The starting design was a nanobody set against a MobA-like NTP transferase domain-containing protein from Shewanella. All structures and binding effects here were computed, not measured, and could be mistaken.

Target: MPLNKPIRLVPVILAAGGSRRFNGVKLMSRLNNGKLLLEHSIQQLQLGCEQFQAQQDGVHSNASVNHSVDISRLELSPVTVILGGHHECLAPLLPSGMAYRLNPDWHQGLSSSIRVAVKHAAELDADALLLTLADQVALESHDYAALFALFCGRFSQGAPHSGQTTAAFYRQTPGVPAIFLADDFSALSQLNADKGAKAILVERHNRQQLQLLPLEQAAIDIDTQTELSLWLADA

Starting nanobody: QVQLVESGGGLVQAGGSLRLSCAASGISFSYSIMAWYRQDPGKQRALVARILPGGETDYDDSVKGRFTISRDNAKNTVHLQMNSLKPEDTAVYYCNAYDLRRLKNYWGQGTQVTVSS

Numbering runs sequentially along each chain, not by an antibody scheme. The nanobody's CDR3 lay against a target helix running from His142 to Leu150, while CDR2 met a target strand from Gln211 to Pro214. CDR1 reached both. Each trial tested a swap in the incumbent, the best design up to that point.

## Trial 1: Y31F

The binder's Tyr31, in CDR1, hydrogen-bonded to the target's Asp143 and packed against Ala146, Leu213 and Leu215. Removing its hydroxyl with Y31F was predicted to leave binding about the same, and the incumbent stayed. Phe31 kept only the Leu213 contact, which suggested that the hydrogen bond contributed little in this design.

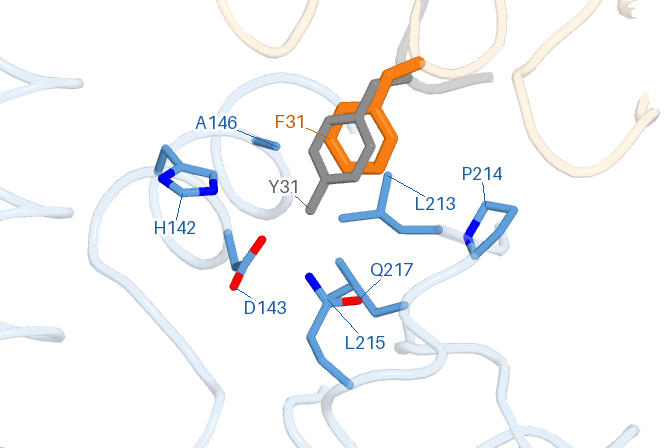
Y31F near the target's Asp143, Ala146, Leu213 and Leu215, with the old side chain gray, the new one orange and target residues blue. In every panel, a dashed line is a polar contact in that particular model; the description keeps to bonds found in a majority of the models.

## Trial 2: Y31D

Y31D replaced the same tyrosine, between the target's helix and strand, with a short acid. The swap was predicted to diminish binding greatly and was dropped. No reliable pose emerged, but losing the ring and bringing a negative charge near the target's Asp143 were plausible causes.

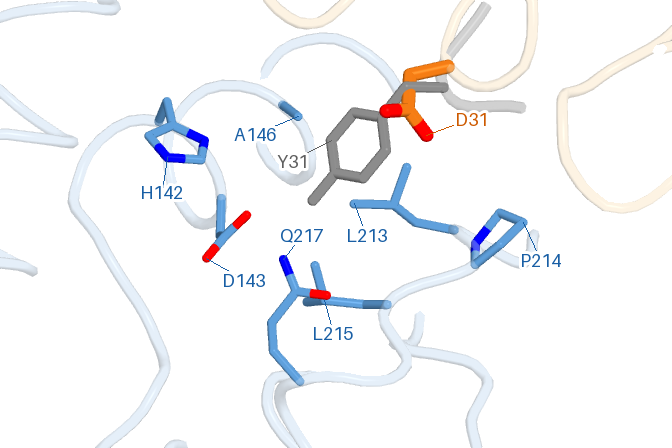
Y31D with the target's Asp143, Ala146, Leu213 and Leu215.

## Trial 3: L100H

In CDR3, Leu100 rested on Ala146, Ala149 and Leu150 of the target helix. L100H was computed to be highly unfavorable, so leucine remained. The variant could not be placed with confidence. A polar imidazole was probably a poor partner for this hydrocarbon surface.

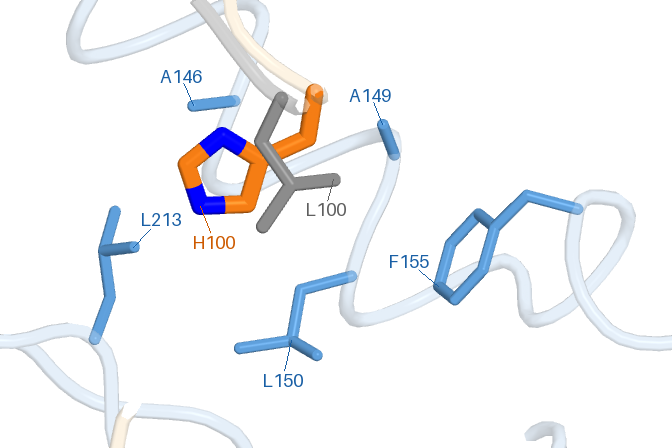
L100H, overlaid on the earlier design's pose, with the target's Ala146, Ala149 and Leu150.

## Trial 4: L100M

L100M put a longer, unbranched nonpolar chain on those same helix residues. It was predicted to diminish binding and was set aside. Met100 touched all three, but the pose shifted: the binder's Tyr31 left the target's Leu213 and hydrogen-bonded to Gln217, while the binder's Pro53 picked up Leu213. The patch seemed to prefer leucine's shape as well as its hydrophobicity.

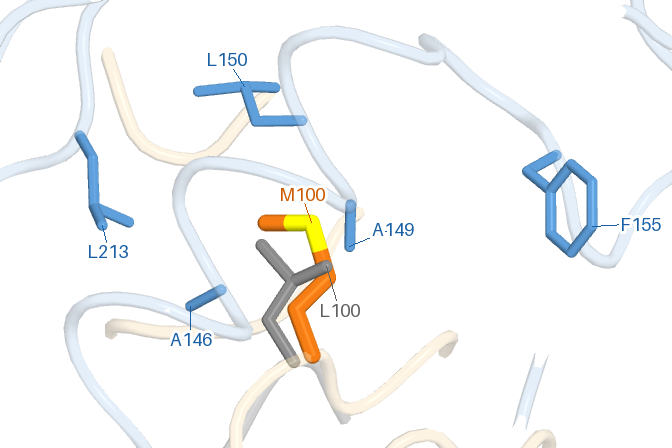
L100M beside the target's Ala146, Ala149 and Leu150.

## Trial 5: L52V

CDR2's Leu52 packed against the target's Leu150 and Gln211. Shortening it with L52V was computed to be roughly neutral, leaving the incumbent in place. Val52 held Leu150 but lost Gln211, and the binder's Tyr31 lost its bond to Asp143. Leucine's nonpolar contact with the glutamine was apparently worth little.

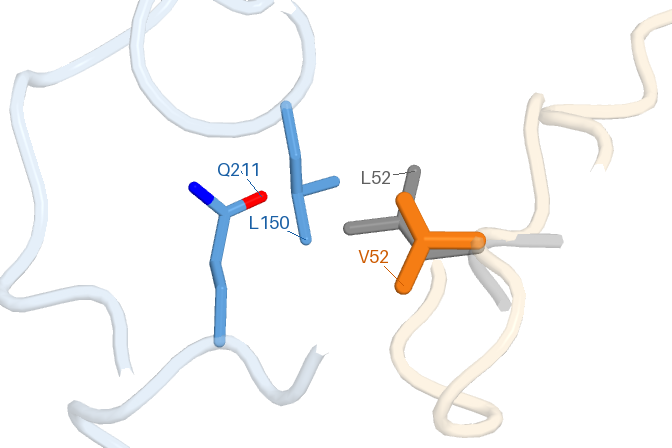
L52V with the target's Leu150 and Gln211.

## Trial 6: G54D

Gly54 in CDR2 formed a backbone-to-backbone hydrogen bond with the target's Leu212. G54D was predicted to diminish binding sharply and was discarded. With no dependable pose to inspect, one could only infer that a side chain, especially a charged one, disturbed this close approach of the two backbones.

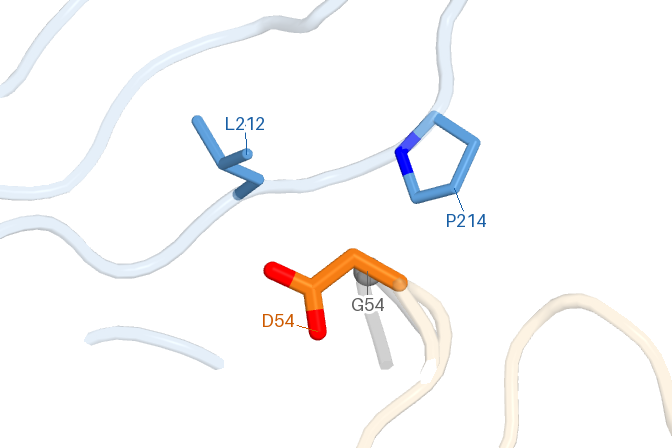
G54D next to the target's Leu212 and Pro214.

## Trial 7: P53D

The neighboring binder residue, Pro53, lay against the target's Pro214. P53D was computed to be very unfavorable and went no further. The complex was too uncertain to read. Aspartate may have both loosened the loop and brought charge to a nonpolar spot.

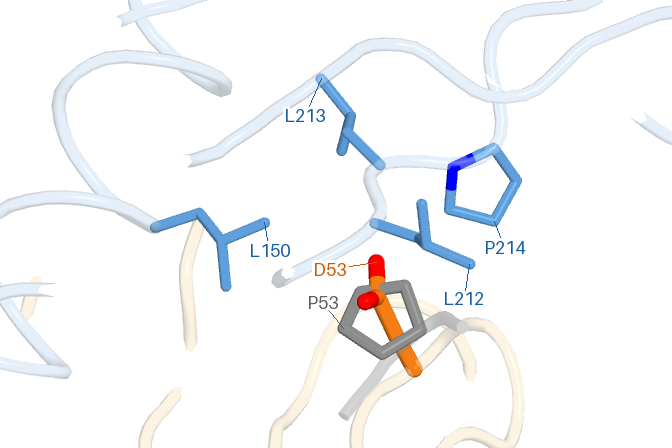
P53D among the target's Leu150, Leu212, Leu213 and Pro214.

## Trial 8: R101Y

Arg101 in CDR3 packed against the target's His142 and hydrogen-bonded to it. R101Y was predicted to boost binding, and this variant became the incumbent. Tyr101 packed on His142 and Ala146 and hydrogen-bonded to Asp143, while the binder's Tyr31 gave up its contacts with those last two residues. A rigid ring with a polar tip probably fitted this end of the helix better than flexible arginine.

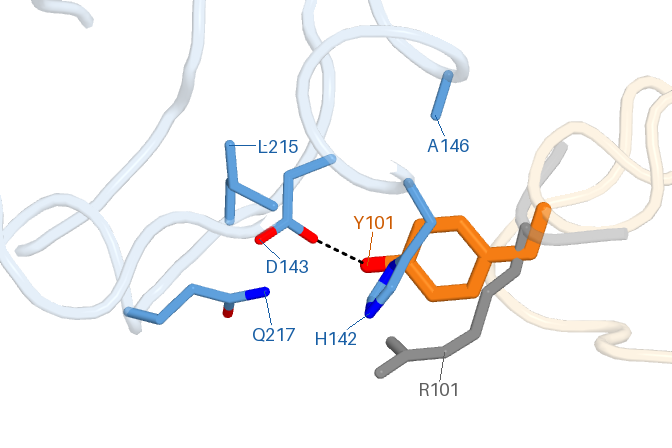
R101Y with the target's His142, Asp143 and Ala146.

## Trial 9: P53W

With Tyr101 in place, P53W put a bulky aromatic where the binder's proline met the target's Pro214. A steep loss of binding was predicted, and proline stayed. No trustworthy pose was found. Since both a small acid and a large ring fared badly, proline's compact shape and backbone constraint likely mattered.

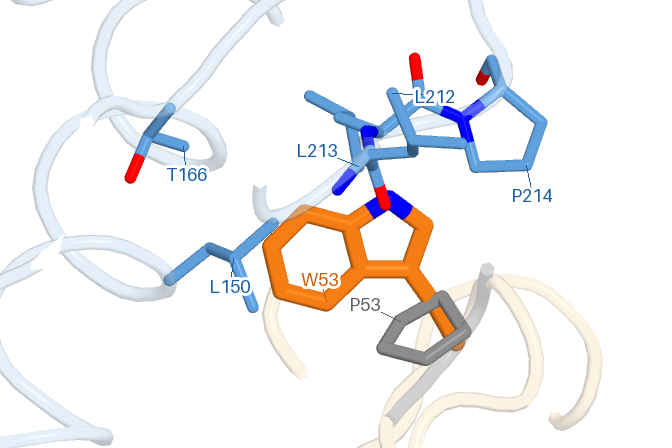
P53W, overlaid on the earlier design's pose, with the target's Leu212, Leu213 and Pro214.

## Trial 10: G54Y

G54Y added a ring at the binder glycine whose backbone paired with the target's Leu212. The swap was computed to be unfavorable and was not kept. Tyr54 packed against Phe169, Leu212 and Pro214, and the binder's Tyr31 also reached Pro214. However, the backbone hydrogen bond disappeared, and the binder's Tyr101 lost Asp143 and Ala146. The added packing apparently could not repay those losses.

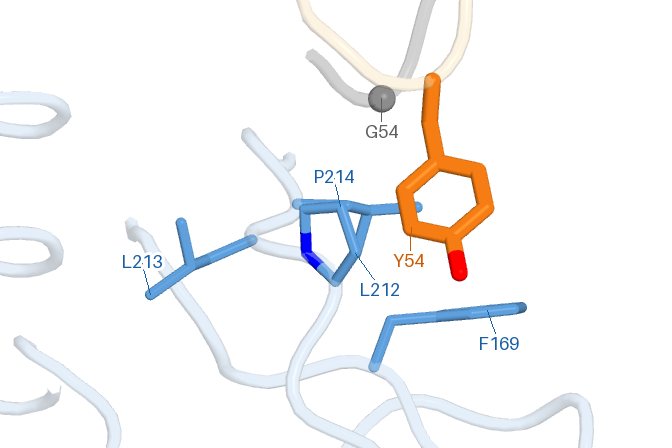
G54Y near the target's Phe169, Leu212 and Pro214.

## Trial 11: E56D

The binder's Glu56, in CDR2, hydrogen-bonded to the backbone of the target's Leu212. E56D, which shortened it by one carbon, was predicted to diminish binding, so glutamate was retained. Asp56 only grazed Leu210 and Gln211, probably lacking the reach for that bond. The binder's Arg50 also ended up near the target's like-charged Arg154.

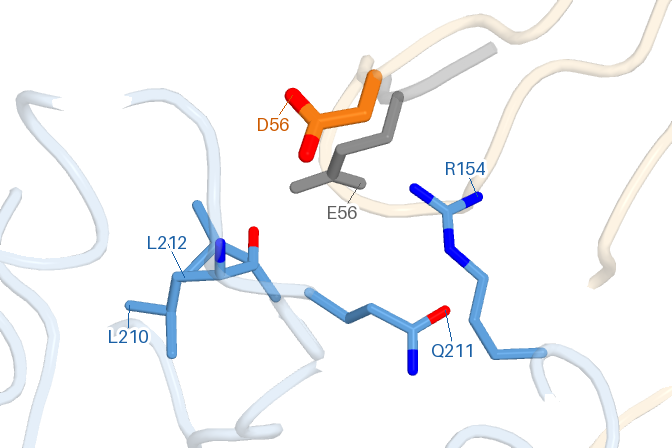
E56D with the target's Arg154, Leu210, Gln211 and Leu212.

## Trial 12: L52N

L52N placed an amide where the binder's leucine touched the target's Leu150 and Gln211. This was computed to be favorable, and the new incumbent carried both Asn52 and Tyr101. Asn52 still packed on Leu150 and now hydrogen-bonded to Gln211, against which the binder's Glu56 also settled. The amide likely gave the glutamine a polar partner that neither leucine nor valine could supply.

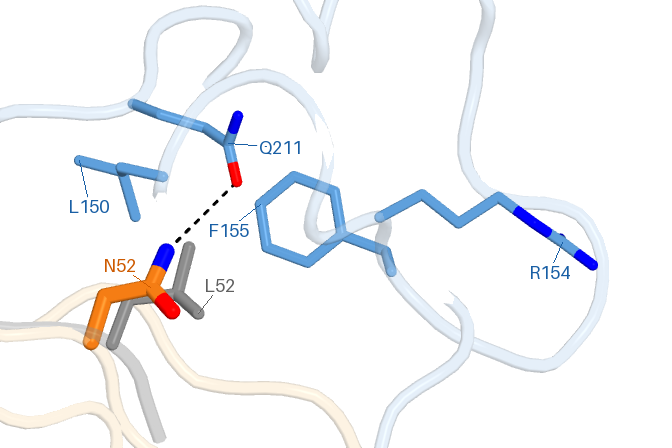
L52N beside the target's Leu150 and Gln211.

## Trial 13: Y31F

Y31F was tried again, now that the binder's Tyr31 only brushed the target's Leu213, Pro214 and Gln217. This time it was predicted to diminish binding, and tyrosine stayed. Phe31 skimmed Leu213 and Pro214 but missed Gln217, while the binder's Trp107 gained contact with the target's His67. Such faint changes did not explain the loss, though the contrast with trial 1 showed that a swap's effect could depend on the rest of the design.

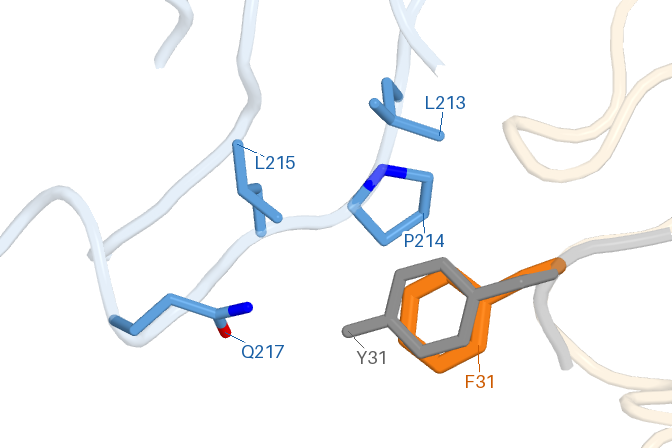
Y31F with the target's Leu213, Pro214 and Gln217.

## Trial 14: Y98F

CDR3's Tyr98 packed against the target's Ile71 and Ala149. Y98F was computed to be unfavorable and was not adopted. Phe98 kept Ile71 but traded Ala149 for Val69. Elsewhere, the binder's Tyr31 gained Leu215 and its Arg50 bonded to His161, but its Leu103 lost a backbone hydrogen bond to the target's Gln55. That loss may have outweighed the gains.

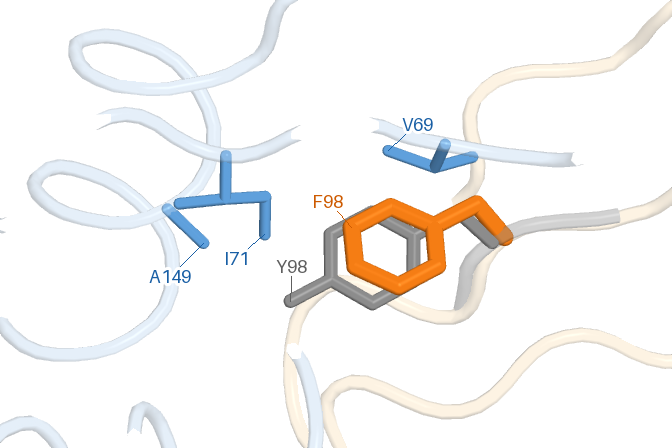
Y98F among the target's Val69, Ile71 and Ala149.

## The resulting design

The best design carried R101Y and L52N. Together they were predicted to boost binding greatly over the start, with moderate confidence in the modelled interface.

Final nanobody: QVQLVESGGGLVQAGGSLRLSCAASGISFSYSIMAWYRQDPGKQRALVARINPGGETDYDDSVKGRFTISRDNAKNTVHLQMNSLKPEDTAVYYCNAYDLYRLKNYWGQGTQVTVSS

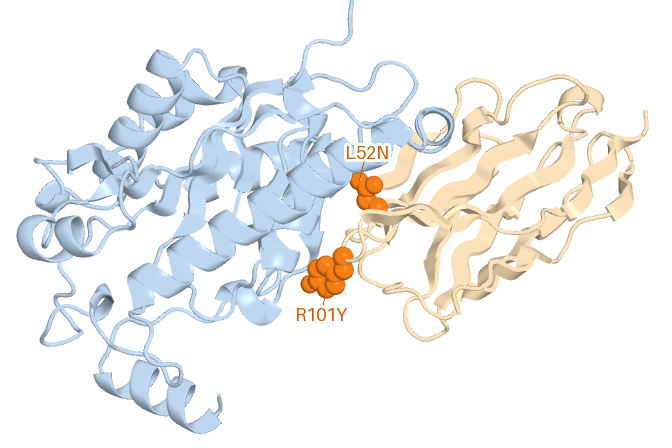
The whole final complex, with the target pale blue, the binder pale orange and the swapped side chains, Asn52 and Tyr101, as orange spheres.

Along the target helix, the predictions favored leucine at binder position 100 for the nonpolar Ala146, Ala149 and Leu150 patch, and tyrosine at 101 to cover His142 and bond to Asp143. The binder's Ile33, Tyr37 and Leu103 also made contacts but were never varied. Along the target strand, the predictions favored an amide at binder position 52 for Gln211, proline at 53 against Pro214, glycine at 54 to pair with the Leu212 backbone, and glutamate's full length at 56 to reach that same backbone.

They argued against aspartate at binder positions 31, 53, 54 and 56, bulky rings at 53 and 54, histidine or methionine at 100, and removing the hydroxyl from Tyr31 or Tyr98 in the final design.